Q: The target is the hypervirulence associated protein TUDOR domain-containing protein from Streptomyces.

Target sequence: MSDSTDLRPGDLVEGVAAGSTHGTVLRRRLDREPWSGGTTSDGRERTVVSDGRGVDMLYTDTIKIIERAQ

Starting nanobody, numbered sequentially along the chain: EVQLVESGGGLVKPGGSLRLSCAASGRTSNIKAMAWFRQAPGKEREFVSAIDDDGSTGYADSVKGRFTISRDNAKNSLYLQMNSLRAEDTAVYYCAALYKNEDDPSGRLTEYWGQGTLVTVSS

Co-folded model of the target and the binder:
Amino acid sequence: MSDSTDLRPGDLVEGVAAGSTHGTVLRRRLDREPWSGGTTSDGRERTVVSDGRGVDMLYTDTIKIIERAQ
Amino acid sequence: EVQLVESGGGLVKPGGSLRLSCAASGRTSNIKAMAWFRQAPGKEREFVSAIDDDGSTGYADSVKGRFTISRDNAKNSLYLQMNSLRAEDTAVYYCAALYKNEDDPSGRLTEYWGQGTLVTVSS
């Protein structure tokens, strides 16, 4: 179940990276609200997350909150 | 590196229309996505709309059907057509871009932001 519509700064999230590194699972501590990266030709939606050091595109339907911000 | 400059904000009555522009300069061929965000006084910055480099678009539910994002690759410009404006659309609107640094082995993206353009919807 995806939690991508309610992400907040400080949340620790996990998701599958979109792109050439198929199936790679990433964990990132968010420094701000994410934004949509659009929908690819395969119909999958992407979410852009930031940890303050860079950004990653994650498949939206794979995003889980591992730890909610306090 | 990329620089973003927004324009087109202003004062408009409810039901009116505005078209925002965002001019991108620098290494614009490496931009993978662009977006509009907005921030009303006392509120958190919120997503409005995005378009990626293959033309796929996304919209926040609150603007779907009223706002249209588009991109002119020849002019390196991003646009937001805003129709049927409401008082709750009053905000500073920001342009953002995701940039892929070809020299970065991590494959991570860099985010650039403009300075914002004010839209006020008031009777």

A: No experiment stands behind the structures or binding outcomes here; all are computed predictions.

Q: How should the Arg108→Gln mutant rank against the starting nanobody?

A: Above it in predicted binding, so it becomes the template, the best design so far. In CDR3, Arg108 forms salt bridges with target Asp51 and Asp56 but sits near the positive target Arg28. Glutamine hydrogen-bonds to both aspartates and still rests against Arg28 and Gly54, so the gain probably comes from removing repulsion while keeping polar partners.

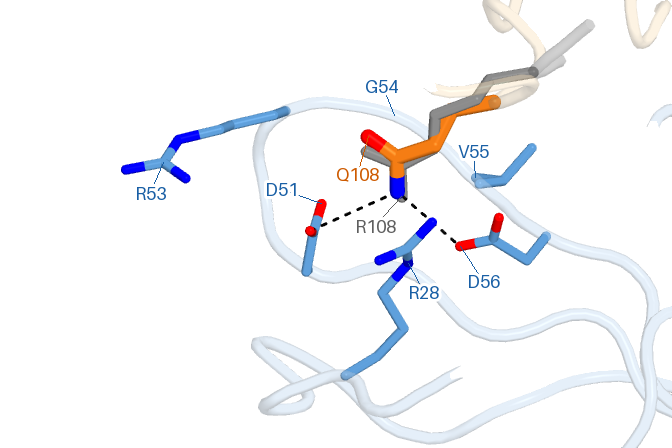
Arg108→Gln, with the old side chain gray, the new one orange and target residues, including Arg28, Asp51 and Asp56, blue. Dashes in these pictures mark polar contacts in a single prediction; the text goes by what most predictions agree on, which may be fewer bonds.

Q: What change in predicted affinity follows from Gly107→Tyr?

A: Predicted affinity falls, and the template stays. This CDR3 glycine grazes target Ser20 and Thr21, whereas tyrosine lies against target Thr24 and Leu26. The added packing does not explain the loss; perhaps the loop needs glycine's small size or backbone freedom.

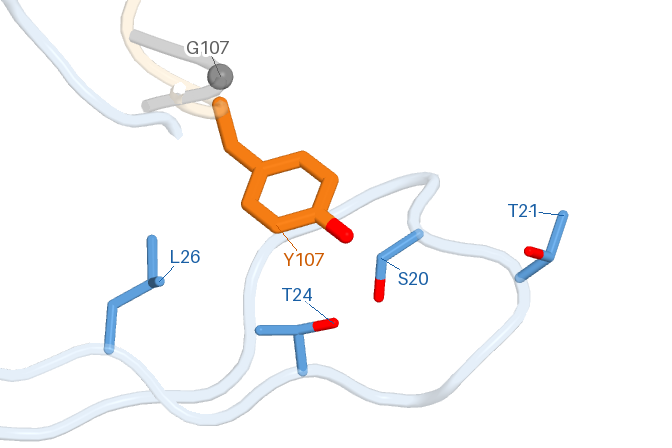
Gly107→Tyr, with target Ser20, Thr21, Thr24 and Leu26.

Q: Does Ser56→Glu favor or disfavor binding?

A: It is predicted to do neither, so serine stays. This CDR2 residue only skims target Thr39, Thr40, Ser41 and Arg46. Glutamate skims the last three, forming no salt bridge with the arginine.

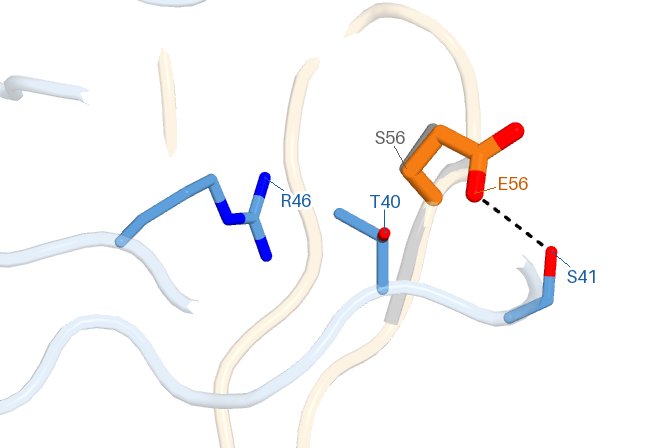
Ser56→Glu, with the old binder laid onto the new pose beside target Thr40, Ser41 and Arg46.

Q: Does Asp52→Gln + Gly58→Ala + Leu109→Val help or hurt?

A: It hurts predicted binding greatly and is dropped. In the template's CDR2, Asp52 forms a salt bridge with target Arg46 and Gly58 brushes target Gly38; in CDR3, Leu109 pairs backbone to backbone with target Val55. The mutant cannot be placed reliably. Losing the salt bridge is a plausible cause, but no mutation is tested alone.

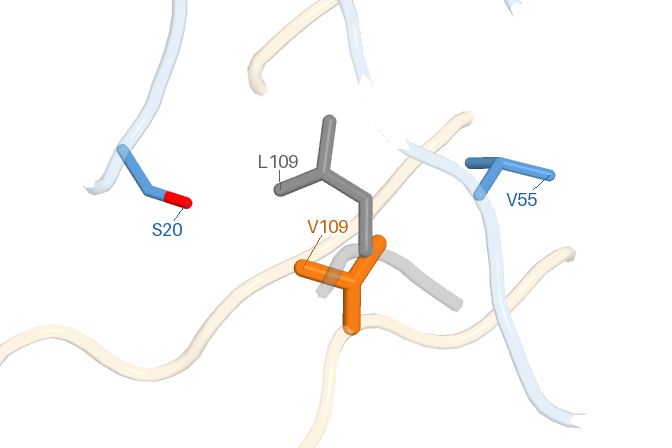
Leu109→Val, with the mutant laid onto the earlier pose beside target Ser20 and Val55.

Q: Should the Glu111→Trp mutant bind better than the template, worse, or about the same?

A: It is expected to bind far worse, so glutamate stays. Glu111 in CDR3 makes a salt bridge with target Arg32 and leans on target Val55. Tryptophan yields no dependable pose, possibly because it removes the charge pair and adds a bulky ring.

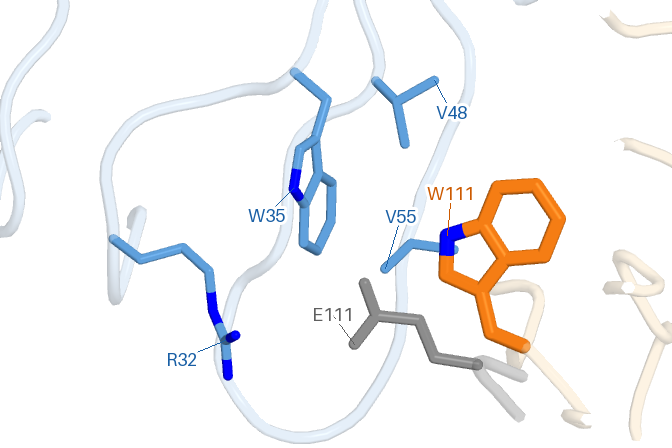
Glu111→Trp, with target Arg32, Trp35, Val48 and Val55.

Q: Does Ala33→Trp + Ser56→Leu + Leu98→Met leave binding intact?

A: No, it impairs modelled binding and is set aside. In CDR1, Ala33 scarcely reaches target Met57, while tryptophan packs against Met57 and Val55. Binder Leu56 settles on target Thr40, and CDR3 residue 98 trades target Trp35 for Val55.

The pose shifts, costing the binder its Asp52 salt bridge, its Leu109 backbone bond and the packing of Gln108 against target Asp56. These losses may outweigh the new hydrophobic contacts, though no single mutation can be blamed.

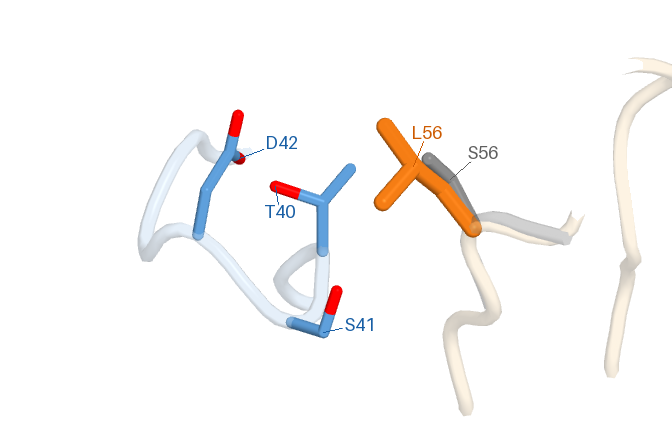
Ser56→Leu, with the old binder laid onto the new pose beside target Thr40, Ser41 and Asp42.

Q: Where does the Ala33→Tyr + Ser56→Asp + Thr57→Leu mutant rank against the template?

A: Above it in predicted binding, and all three mutations carry forward. Tyr33 reaches beyond alanine to pack against target Trp35, Gly37 and Met57, and hydrogen-bonds to the Gly37 backbone. Binder Asp56 turns a glancing contact with target Ser41 into packing and a hydrogen bond, while Leu57, like threonine, only grazes target Thr39. Target Trp35 gains the binder's framework Trp113 as a partner and loses its Phe47. The contacts suggest positions 33 and 56 matter, but this mutant cannot divide the credit.

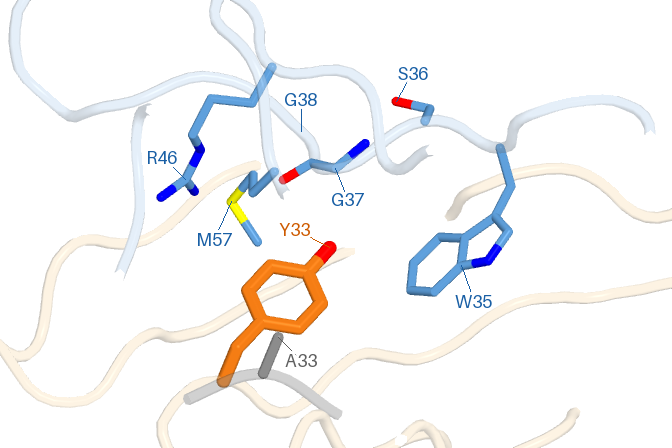
Ala33→Tyr, with target Trp35, Gly37, Arg46 and Met57.

Q: Describe the change in predicted affinity with Glu102→Pro.

A: Predicted affinity rises, and this mutant becomes the template. Neither residue at this CDR3 position touches the target consistently, so contacts do not explain the gain. Proline may stiffen the loop in a useful shape.

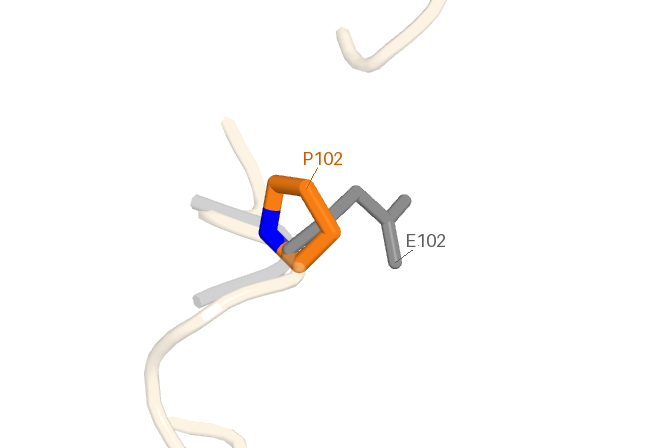
Glu102→Pro, with no target residue close enough to draw.

Q: Is Leu57→Thr favorable or unfavorable for binding?

A: Neither, by prediction, so leucine stays. Leu57 lightly touches target Thr39, Thr40 and Ser41, while threonine makes a backbone-to-backbone hydrogen bond with Ser41. Binder Phe37 gains contact with target Ser36, but binder Asp56 stops packing against Ser41. The changes may cancel.

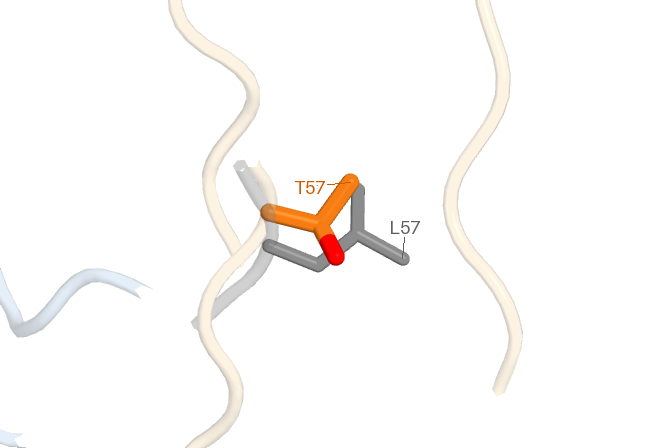
Leu57→Thr, with no target residue near enough to show.

Q: Does Leu98→Ser help or hurt?

A: It hurts computed binding severely and is discarded. Leu98 lies against target Trp35, and with serine no trustworthy pose emerges. A small polar side chain probably cannot replace leucine's hydrophobic cover for that ring.

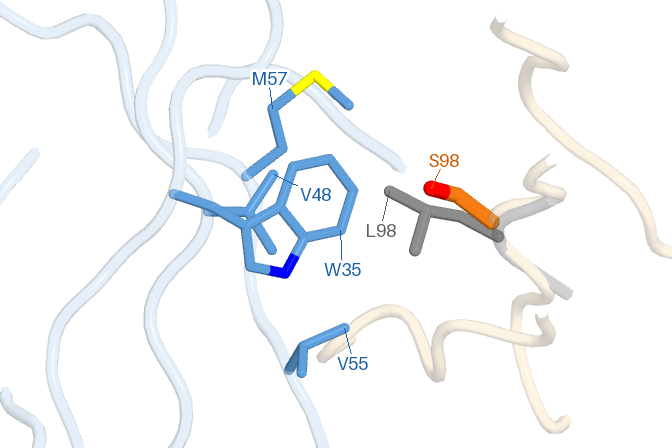
Leu98→Ser, with the mutant laid onto the earlier pose beside target Trp35, Val48, Val55 and Met57.

Q: Should the Tyr59→Phe mutant bind any differently from the template?

A: Yes, it is predicted to bind far worse, so tyrosine stays. Both residues at this CDR2 position merely brush target Thr39, leaving the loss unexplained by contacts. The hydroxyl might support the nanobody's own structure.

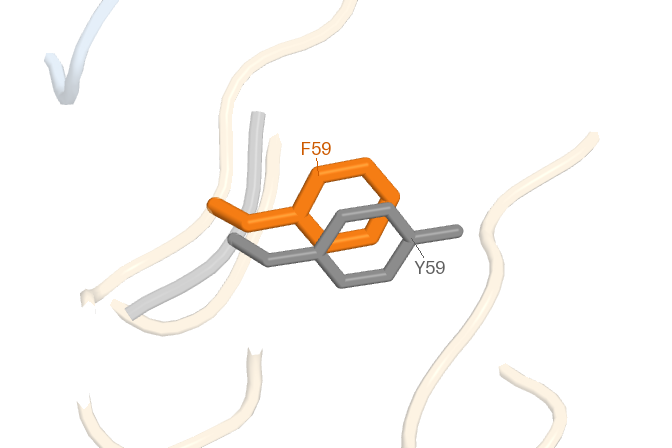
Tyr59→Phe, with no target residue within drawing range.

Q: Does Tyr33→Arg leave binding intact?

A: No, predicted binding drops sharply, and the template stands. Arginine hydrogen-bonds to the backbone of target Ser36 and Gly37 and still rests on Gly37, but lacks tyrosine's packing against Trp35 and Met57. It also brings positive charge near target Arg46. These costs apparently exceed the benefit of new contacts from binder Phe47 to target Ser36 and binder Lys100 to target Ser20.

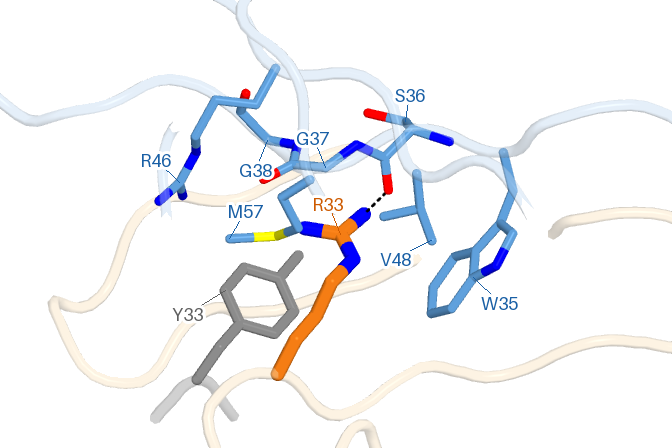
Tyr33→Arg, with target Trp35, Ser36, Gly37, Arg46 and Met57.

Q: How should the Tyr33→Val mutant rank against the template?

A: Far below it in predicted binding, so it is not kept. Valine retains target Met57 but loses Trp35 and Gly37, including the hydrogen bond. Binder Asp56 also lets go of target Ser41, although binder Phe47 and Leu109 gain packing against target Ser36 and Val55, respectively. Hydrophobicity without tyrosine's reach seems insufficient.

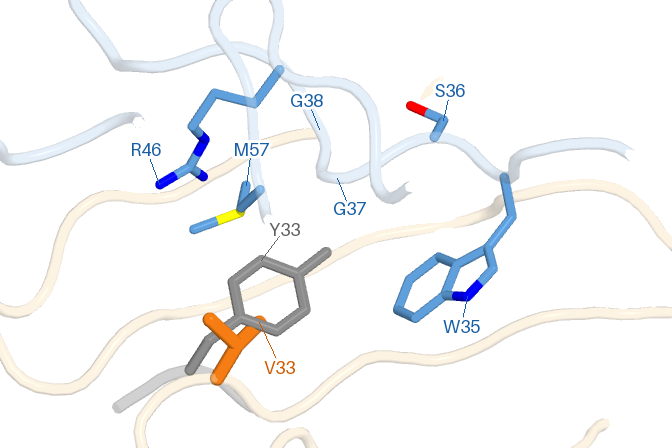
Tyr33→Val, with target Trp35, Gly37 and Met57.

Q: What happens to predicted affinity with Asp56→Ser?

A: Predicted affinity falls, so aspartate stays. Binder Asp56 sits against target Thr40 and Ser41, hydrogen-bonding to both the backbone and side chain of Ser41, whereas serine only skims that stretch. This reversal isolates a contribution from aspartate, probably through those bonds. Glutamate's lack of predicted benefit in an earlier template suggests that charge alone is not enough.

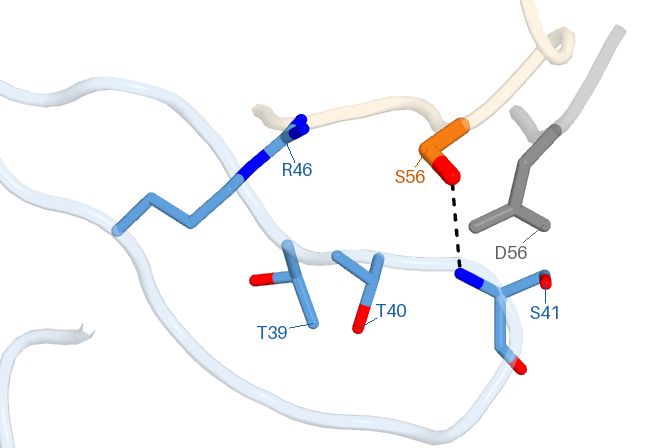
Asp56→Ser, with target Thr39, Thr40, Ser41 and Arg46.

Q: Comment on whether Tyr33→Glu favors or disfavors binding.

A: It strongly disfavors modelled binding, and tyrosine remains. Glutamate keeps contact with target Gly37 and Met57 but loses Trp35 and the backbone hydrogen bond. Binder Phe47 moves from target Gly37 and Gly38 to Ser36, and binder Asp56 gains target Thr39 while losing a hydrogen bond to Ser41. Binder Ala35 now meets Trp35, apparently a poor substitute. Arginine, valine and glutamate all miss Trp35, which suggests that tyrosine's contact with it matters.

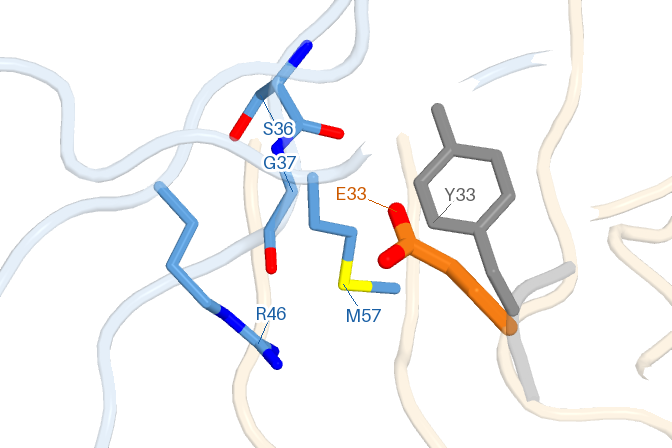
Tyr33→Glu, with the old binder laid onto the new pose beside target Ser36, Gly37, Arg46 and Met57.

Q: Does Asp56→Ser + Gly58→Thr + Leu109→Met help or hurt?

A: It hurts predicted binding and is not adopted. Binder residue 56 loses its hold on target Thr40 and Ser41. Where glycine grazes target Thr39, Thr58 packs against Gly38 and Thr39 and hydrogen-bonds to the latter's backbone. Met109 preserves the backbone bond to target Val55, and binder Phe47 exchanges target Gly37 for Ser36. Asp56→Ser is unfavorable alone and could account for the loss; the separate effects of the other two are unknown.

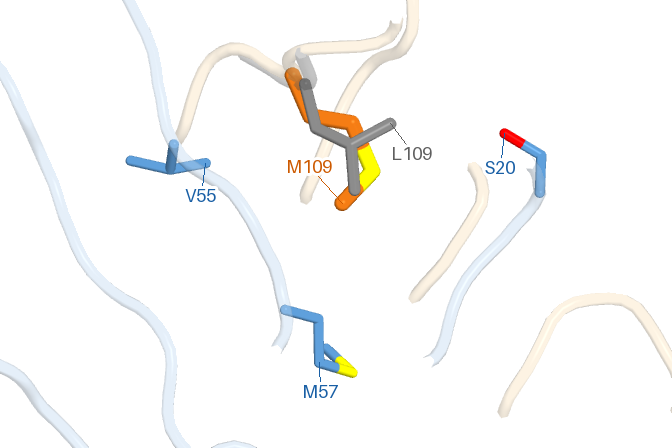
Leu109→Met, with target Ser20, Val55 and Met57.

Q: Which design is best overall?

A: The template carrying Ala33→Tyr + Ser56→Asp + Thr57→Leu + Glu102→Pro + Arg108→Gln. It is predicted to bind far better than the starting nanobody, and its interface is modelled with confidence.

Final sequence: EVQLVESGGGLVKPGGSLRLSCAASGRTSNIKYMAWFRQAPGKEREFVSAIDDDGDLGYADSVKGRFTISRDNAKNSLYLQMNSLRAEDTAVYYCAALYKNPDDPSGQLTEYWGQGTLVTVSS

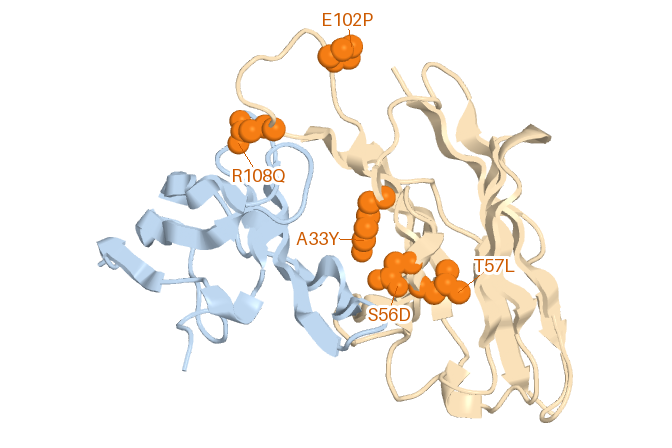
The whole final complex, with the target pale blue, the binder pale orange and side chains that differ from the start as orange spheres.

Q: What does this target want from a binder?

A: The predictions favor aromatic and hydrophobic cover for target Trp35, supplied by binder Tyr33, Phe37, Leu98 and Trp113, with Tyr33 also bonding to the target's Gly37 backbone. Around that patch they favor matched polar partners: binder Asp52 for target Arg46, Glu111 for target Arg32, Asp56 for target Ser41, and neutral Gln108 where target Arg28 adjoins two aspartates. Binder residue 109 pairs with target Val55 through its backbone. The predictions also prefer binder Tyr59, Pro102 and Gly107, for reasons the contacts leave unclear, while position 57 accepts leucine or threonine.

They disfavor positive charge beside the target's arginines, giving up Trp35 packing at binder position 33 or 98, and bulky rings at 107 or 111. Extra contacts alone do not promise better predicted binding, particularly when existing salt bridges or hydrogen bonds are lost in exchange.